The binder covers a patch of a bacterial nucleotidyltransferase domain-containing protein where loops meet helices and a short stretch of strand. The surface mixes charged side chains with aromatic and aliphatic ones.

Target sequence: MALEAPIDIDPRDWADVLRILREQMPGLEVWAFGSHARRAAKPYSDLDLALRTRQPLTLAQLASITDAFETSDLSIRVDVVDWAATSEAFRRIIERDRVVVQAAA

Starting antibody Fv, heavy and light chains: VH: DVKLQESGGGLVQPGGSLKLSCAASGFTFSKYDFSWVRQTPEKRLEWVAYITYKRGSGYYPDTVKGRFTISRDNAKNTLYLQMNSLKEDTAMYYCARISYSSSHSKLLDVWGAGTTVTVSS VL: DIQMTQSPSSLSASLGGKVTITCKASQDILEVIAWYQHKPGKGPRLLIHYAAILLPGIPSRFSGSGSGRDYSFSISNLEPEDIATYYCLQLYSTDTFGGGTKLEIK

This is the structural model for those sequences.
Amino acid sequence: MALEAPIDIDPRDWADVLRILREQMPGLEVWAFGSHARRAAKPYSDLDLALRTRQPLTLAQLASITDAFETSDLSIRVDVVDWAATSEAFRRIIERDRVVVQAAA
Amino acid sequence: DVKLQESGGGLVQPGGSLKLSCAASGFTFSKYDFSWVRQTPEKRLEWVAYITYKRGSGYYPDTVKGRFTISRDNAKNTLYLQMNSLKEDTAMYYCARISYSSSHSKLLDVWGAGTTVTVSS
Amino acid sequence: DIQMTQSPSSLSASLGGKVTITCKASQDILEVIAWYQHKPGKGPRLLIHYAAILLPGIPSRFSGSGSGRDYSFSISNLEPEDIATYYCLQLYSTDTFGGGTKLEIK
Repeated sequence: MALEAPIDIDPRDWADVLRILREQMPGLEVWAFGSHARRAAKPYSDLDLALRTRQPLTLAQLASITDAFETSDLSIRVDVVDWAATSEAFRRIIERDRVVVQAAA
Repeated sequence: DVKLQESGGGLVQPGGSLKLSCAASGFTFSKYDFSWVRQTPEKRLEWVAYITYKRGSGYYPDTVKGRFTISRDNAKNTLYLQMNSLKEDTAMYYCARISYSSSHSKLLDVWGAGTTVTVSS
Repeated sequence: DIQMTQSPSSLSASLGGKVTITCKASQDILEVIAWYQHKPGKGPRLLIHYAAILLPGIPSRFSGSGSGRDYSFSISNLEPEDIATYYCLQLYSTDTFGGGTKLEIK
């Protein structure tokens, strides 16, 4: 089994999240934020992920990772944020809570 | 246009049952979570049920757990609330869609106009 | 659960004026708060989220601010259409609403 999740998430969902990130965004640093990172998630809370991109994702890249999460067996919705395309104000919100869930390679 | 419309409210005796419906149009119903929220006679708003889109799993506060059941029929674009063992449940009942904003907040972004449930002894 | 104390419970103001409504949370909610307008016969309308971010199409005379446990919502240049009850909603953990503020324009 994978190492203990650094956020408040069902272990089976955690395994699927890691697999999808490895497949879709290999080597990219990814942060969790929001309720899962704050350990205040409800059973139905969305998992919020910030993709630490240097350049904005193409529409095709964003569609691919969104589709991978939506078609998965995950019990919860995953919302992905493209860091390079995110406003400074929202970046500050993300940074307050952030927990690294995939390390840069 | 994105629309939600509740129906099925009415007068019911204590201990009785009632099933509310929420008809949706103008969006892909099967891709959204939903919630039921009620407004009490004191004008307080209270969450009473939540349903996920992926597995249709229902979640409830303790005040209604075991008595209320949220469900969905994706083929009919309709959300339901089965209410049993009614007691202090008089309220205006709203269905609401759960959506994301541009800042990726989970939001109750579209609400219906509501349907009234009156529990009269 | 996080308690949301909204004040005042009712409020009367003149056309063209400004009003401010407050919500105090029982703990830090990190600006994860929304503001709703509710008129009789209609469903609530989302105005503001993340404390200060207006939804598309909401007039700029509506505003929000705050941090930590203390949040404010203001309407400037009051218009007759602003007669409504206003609610805050915290979305940090287990959604809870404030008690509401009924606004009348004299």

All structures and outcomes here come from computation, not experiment. Numbering runs sequentially along each chain. Each variant is compared with the template, the best design so far, which is initially the starting antibody.

## Variant 1

Problem: What is the verdict on heavy-chain K to S at position 31, R to H at 55 and Y to P at 100, with light-chain L to T at 30?

Solution: Neutral, by prediction. Neither design is placed reliably on the target, so there are no contacts to compare. The template stays.

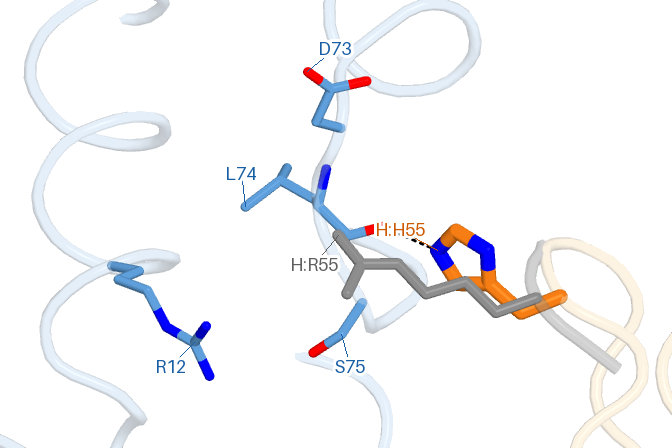
Heavy-chain R to H at position 55 near target R12, D73, L74 and S75, with the old side chain gray, the new one orange and target residues blue. The close-ups each come from a single predicted structure, whose polar contacts are dashed; the text counts only contacts that most of the models share.

## Variant 2

Problem: Does heavy-chain Y to F at position 50 make the binder less sticky?

Solution: Yes, it is predicted to be less sticky. This CDR-H2 mutation removes a hydroxyl, but with both poses uncertain, contacts cannot explain the decline. Y50 stays.

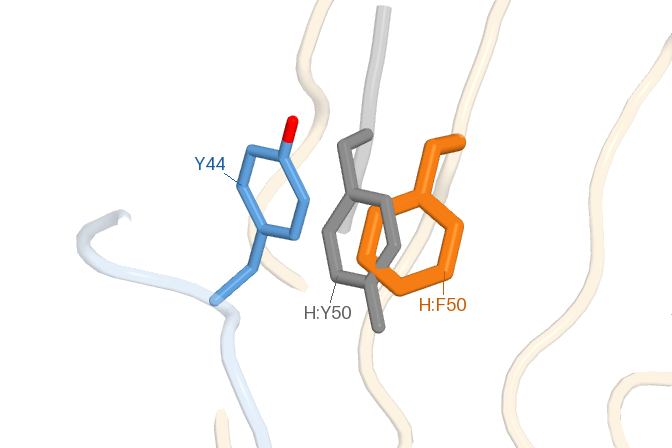
Heavy-chain Y to F at position 50, with target Y44.

## Variant 3

Problem: Is the binder improved by heavy-chain S to P at position 102 with light-chain Y to E at 92?

Solution: It appears so in the model, and this becomes the template. A defined pose emerges, with light-chain E92 in CDR-L3 forming a salt bridge to target R38. Heavy-chain P102 makes no consistent contact, though proline may stiffen CDR-H3. Either mutation could be responsible.

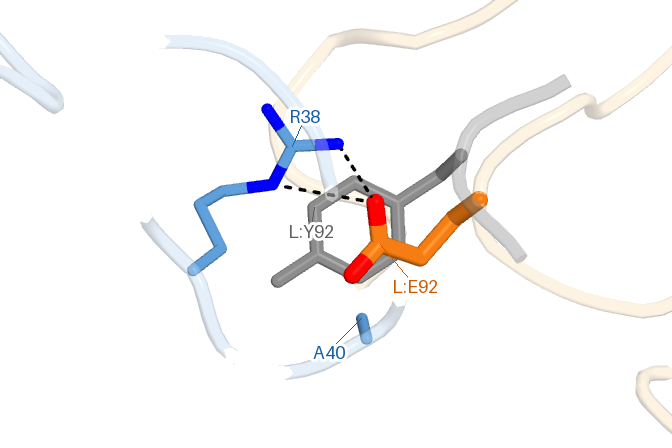
Light-chain Y to E at position 92, with target R38 and A40.

## Variant 4

Problem: Would light-chain S to G at position 93 be worth keeping?

Solution: Yes, predicted binding improves, and the template takes it. Both residues hydrogen-bond to target K42 through their backbone. Meanwhile, heavy-chain K54 and H104 stop resting against target E70 and D79, respectively. These contacts do not explain the gain.

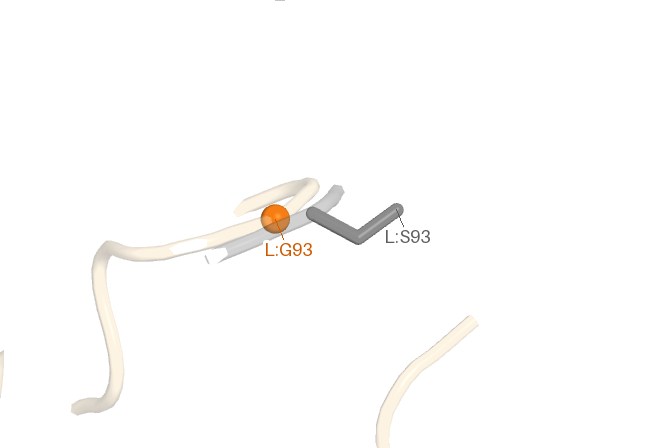
Light-chain S to G at position 93, with no target residue close enough to draw.

## Variant 5

Problem: Does heavy-chain K to N at position 54 tend to improve or spoil binding?

Solution: Neither, the prediction suggests. In CDR-H2, lysine hydrogen-bonds to the backbone of target F69, E70 and S72 and lies against L74 and S75. The shorter asparagine bonds to the L74 backbone instead, which may compensate. K54 stays.

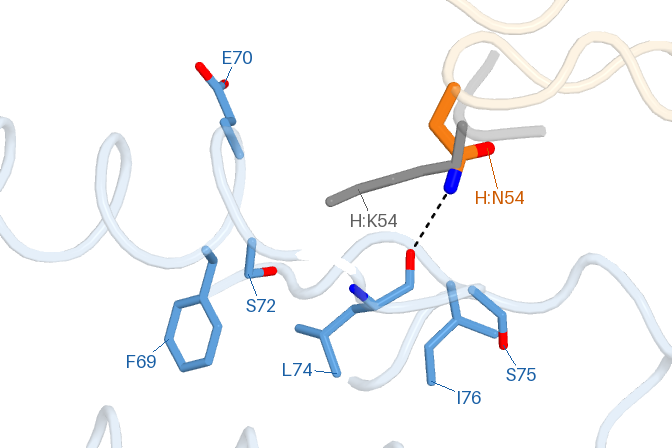
Heavy-chain K to N at position 54, with target F69, E70, S72 and L74.

## Variant 6

Problem: Would heavy-chain D to G at position 33 be a gain or a loss?

Solution: A predicted loss, so D33 stays. This CDR-H1 aspartate sits near the similarly charged target D46, so removing it might seem helpful. However, glycine makes no lasting contact, and heavy-chain K106 loses its fit against D46. The aspartate may help position that neighboring lysine.

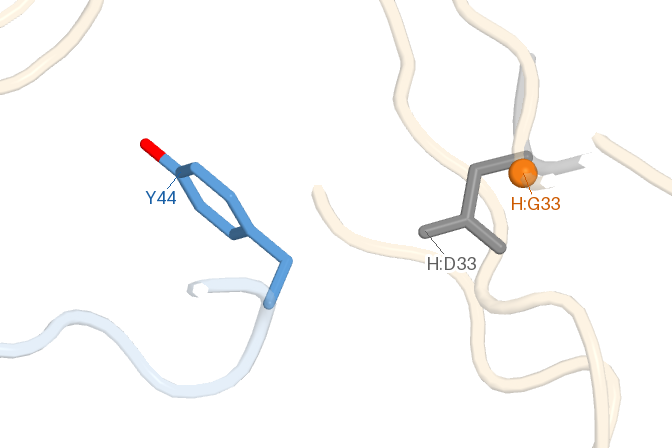
Heavy-chain D to G at position 33, with target Y44.

## Variant 7

Problem: What is the verdict on heavy-chain K to W at position 54, R to K at 55, Y to W at 59 and S to W at 99?

Solution: Predicted to be detrimental, and none is adopted. W54 lies against target E70, L74, I76 and R77 but gives up lysine's hydrogen bonds. K55 bonds to the backbone of target L74 in place of D73, W59 still covers target P43 and Y44, and W99 finds no stable partner.

Heavy-chain Y53 gains hydrogen bonds to target E70 and R77, and S103 meets target I93. The added bulk may shift the fit unfavorably, but no single mutation can be blamed.

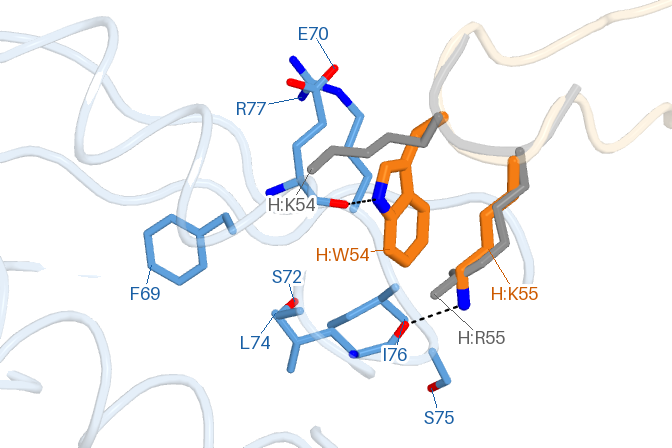
Heavy-chain K to W at position 54 and R to K at 55, with the old binder laid onto the new pose beside target E70, L74, I76 and R77.

## Variant 8

Problem: With heavy-chain Y to L at position 59 and P to N at 102, does the binder become less sticky?

Solution: Yes, less sticky in the model, so the template stays. Tyrosine spans target P43 and Y44, whereas leucine reaches only Y44. Asparagine loses proline's faint contact with the target's D79 to V81 strand.

Heavy-chain D33 gains a salt bridge to target R77, but heavy-chain K54, R55 and K106 lose contacts with target S75, D73 and D46, respectively. A broad ring may suit position 59, though the mutations are not separated.

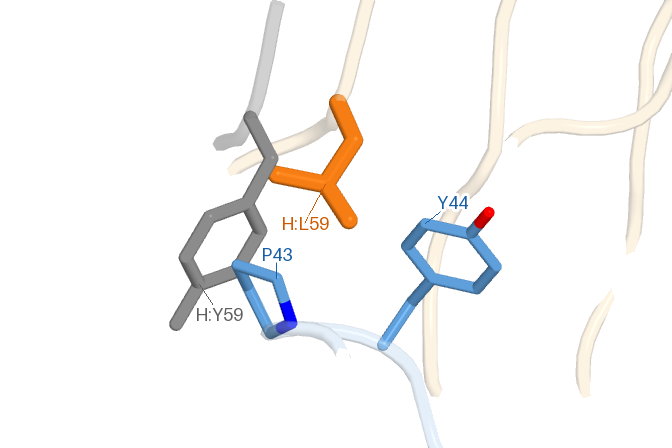
Heavy-chain Y to L at position 59, with target P43 and Y44.

## Variant 9

Problem: Is the binder improved by heavy-chain R to K at position 55 alone?

Solution: It appears not; predicted binding hardly changes. Lysine still rests on target S75 but loses the hydrogen bond to the D73 backbone. Heavy-chain K54 trades contact with S75 for a bond to the target L74 backbone, and P102 settles against target V81. These shifts may cancel out. R55 stays.

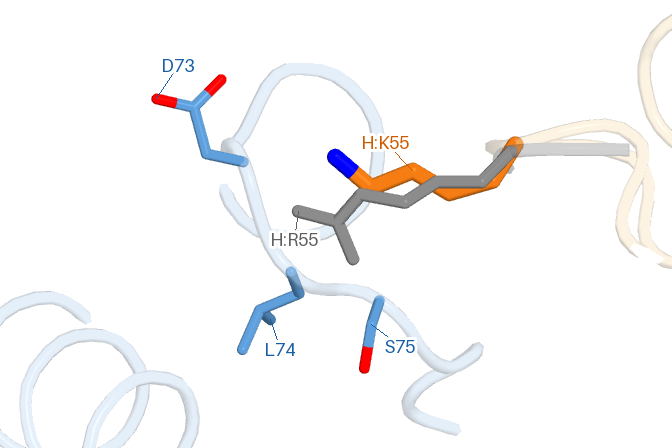
Heavy-chain R to K at position 55, with target D73, L74 and S75.

## Variant 10

Problem: Would heavy-chain K to Q at position 106 be worth keeping?

Solution: Yes, predicted binding improves greatly, making this the template. In CDR-H3, lysine forms a salt bridge with target D46, bonds to the Y44 backbone and lies against S45 and D46. Glutamine gives up the salt bridge, keeps the rest, and hydrogen-bonds to both the backbone and side chain of D46.

An amide can donate and accept hydrogen bonds and costs less to bury than a charge, which probably suits this loop. Heavy-chain H104 also gains a bond to target D79, although R55 now approaches the similarly charged target R12.

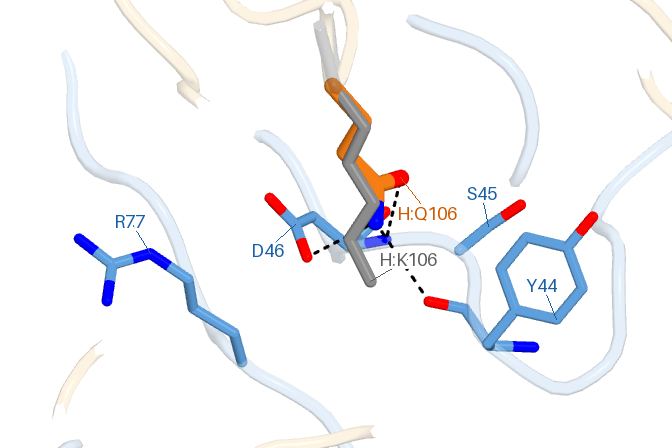
Heavy-chain K to Q at position 106, with target Y44, S45, D46 and R77.

## Variant 11

Problem: Do heavy-chain R to K at position 55, S to R at 103 and L to M at 108, with light-chain L to Y at 91, improve or spoil binding?

Solution: They are predicted to improve it, and all enter the template. K55 only grazes target S75, losing the D73 bond but also the repulsion near R12. R103 and M108 have no regular partners, and light-chain Y91 loses leucine's backbone bond to target K42.

Heavy-chain K54 again trades target S75 for the L74 backbone, and light-chain L30 leaves target R38. Relief of repulsion may help, but the contacts explain little.

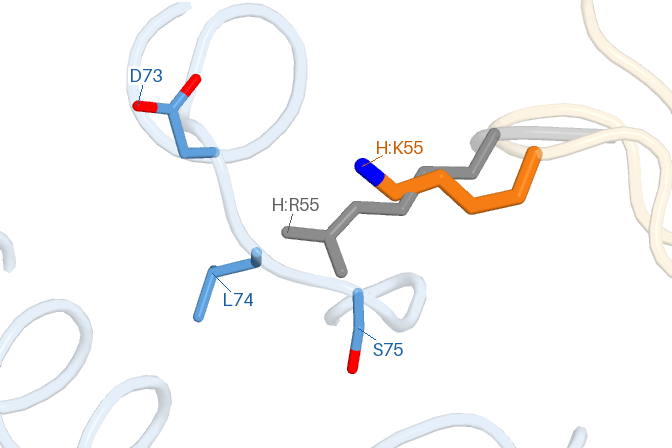
Heavy-chain R to K at position 55, with target D73, L74 and S75.

## Variant 12

Problem: Would heavy-chain R to V at position 103 with light-chain L to D at 30 be a gain or a loss?

Solution: A computed loss, and neither is kept. Valine merely brushes target F90. In CDR-L1, aspartate retains leucine's backbone bond to target R96, and neighboring E31 gains a salt bridge to that arginine. The contacts leave the decline unexplained.

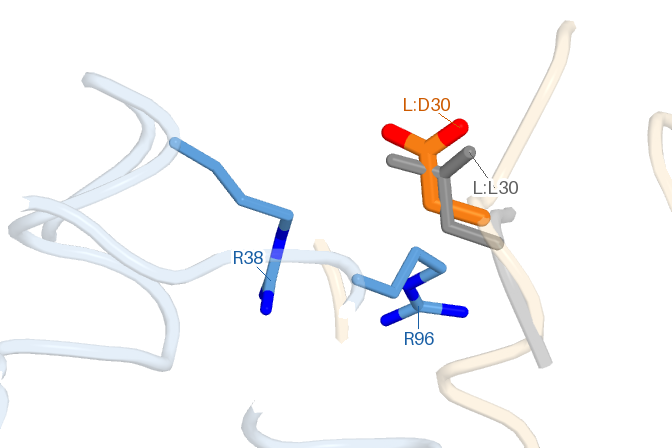
Light-chain L to D at position 30, with target R38 and R96.

## Variant 13

Problem: What is the verdict on light-chain G to A at position 93?

Solution: Neutral in the model. The backbone bond to target K42 survives, so there seems to be room for a methyl group but little benefit from it. G93 stays.

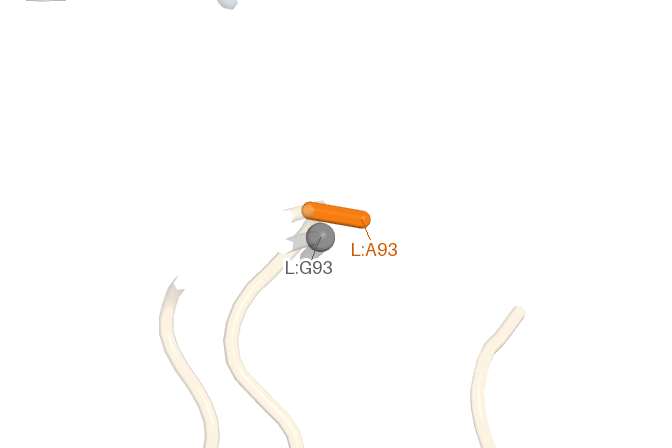
Light-chain G to A at position 93, with no target residue close enough to draw.

## Variant 14

Problem: Is the binder less sticky with heavy-chain K to S at position 54 and Y to M at 59, plus light-chain Y to V at 50 and I to D at 53?

Solution: Yes, it is predicted to be far less sticky, and the pose becomes uncertain. In the template, heavy-chain K54 bonds to the backbone of target S72 and L74, and Y59 covers target P43 and Y44. In CDR-L2, Y50 rests on target F90 and I93, and I53 on A89 and F90.

Shrinking side chains and placing a charge against that hydrophobic helix plausibly weaken several anchors at once. The template stays.

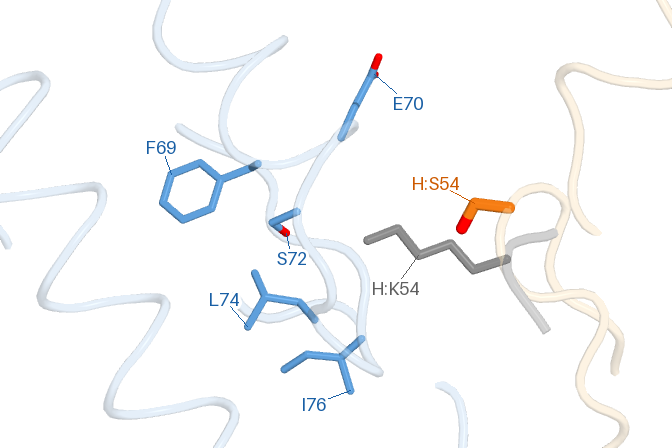
Heavy-chain K to S at position 54, with target F69, E70, S72 and L74.

## Variant 15

Problem: Is the binder improved by heavy-chain K to Y at position 31, Y to M at 50 and Y to N at 100, with light-chain Y to L at 50?

Solution: It appears not; predicted binding worsens, and the template stays. Each position keeps its target partners: R77 for heavy-chain 31 and 100, Y44 for heavy-chain 50, and F90 and I93 for light-chain 50.

Heavy-chain S105 gains a bond to target D79, but Q106 loses its bond to the target Y44 backbone. That loss, or a looser fit without the original rings, may account for the decline.

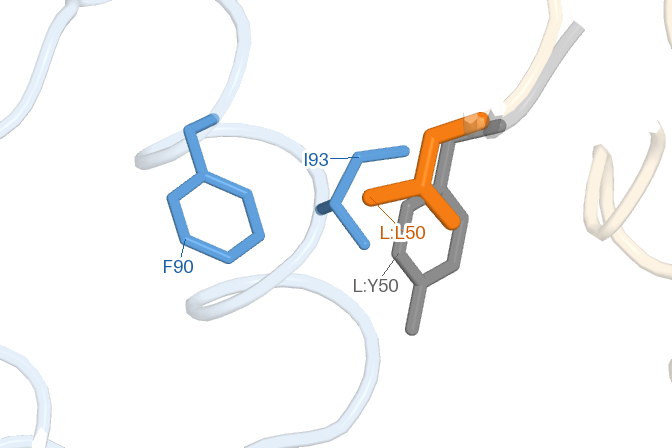
Light-chain Y to L at position 50, with target F90 and I93.

## Variant 16

Problem: Would heavy-chain R to N at position 103 with light-chain L to E at 30 be worth keeping?

Solution: Yes, computed binding improves, and both are adopted. N103, like arginine, has no settled contact. Light-chain E30 keeps the backbone bond to target R96 and also lies against R38. Light-chain E31 gains a salt bridge to R96, Y91 gains a backbone bond to target K42, and heavy-chain H104 nestles against target D79.

Glutamate's extra reach toward R38 may distinguish it from the aspartate in variant 12, but position 103 differs too.

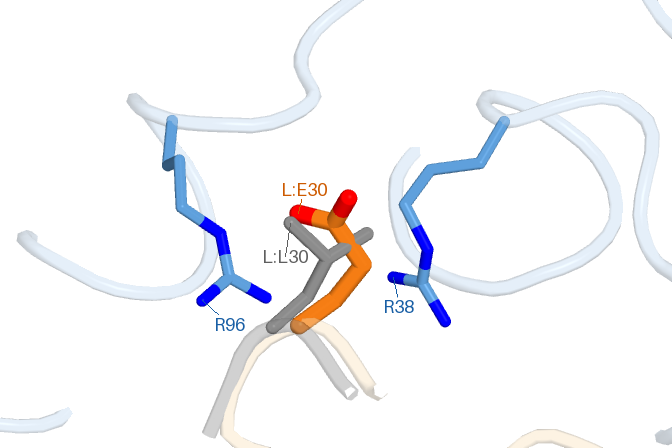
Light-chain L to E at position 30, with target R38 and R96.

## The resulting design

Variant 16 is the best overall, with a confidently modelled interface and far better predicted binding than the start. It carries heavy-chain K55, P102, N103, Q106 and M108, and light-chain E30, Y91, E92 and G93.

Final sequence: VH: DVKLQESGGGLVQPGGSLKLSCAASGFTFSKYDFSWVRQTPEKRLEWVAYITYKKGSGYYPDTVKGRFTISRDNAKNTLYLQMNSLKEDTAMYYCARISYSPNHSQLMDVWGAGTTVTVSS VL: DIQMTQSPSSLSASLGGKVTITCKASQDIEEVIAWYQHKPGKGPRLLIHYAAILLPGIPSRFSGSGSGRDYSFSISNLEPEDIATYYCLQYEGTDTFGGGTKLEIK

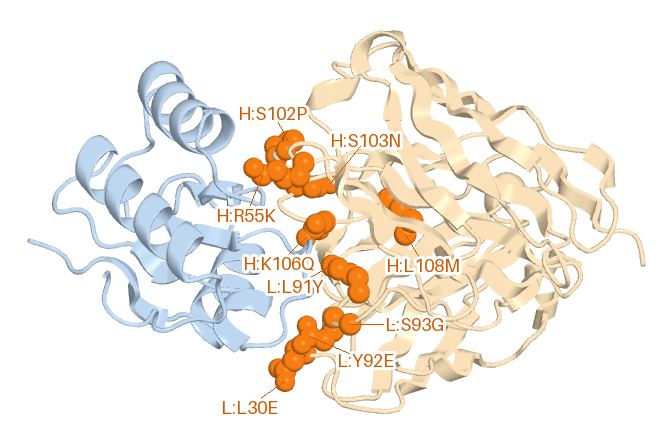
The whole final complex, with the target pale blue, the binder pale orange and side chains that differ from the start as orange spheres.

## What this target wants

The predictions most clearly favor glutamine over lysine at heavy-chain 106, hydrogen-bonding to the target's Y44 to D46 loop. They also favor an acidic light chain facing the target's basic residues: E30 and E92 at R38, E31 at R92 and R96, and D95 at K42. Light-chain 93 reaches K42 through its backbone and does well with glycine or alanine.

The favored design keeps rings and hydrophobic side chains against the target's exposed surfaces, though these were mostly tested in groups. Heavy-chain Y50 and Y59 cover target Y44, Y53 and Y100 flank R77, and H104 meets D79, V81 and F90. Light-chain Y50 and I53 cover the helix around target F90. Heavy-chain K31 pairs with target E70, while position 54 accepts lysine or asparagine to bond with the backbone around target L74.

The predictions discourage glycine at heavy-chain 33, phenylalanine at heavy-chain 50, adding several tryptophans together, and replacing several interface tyrosines at once.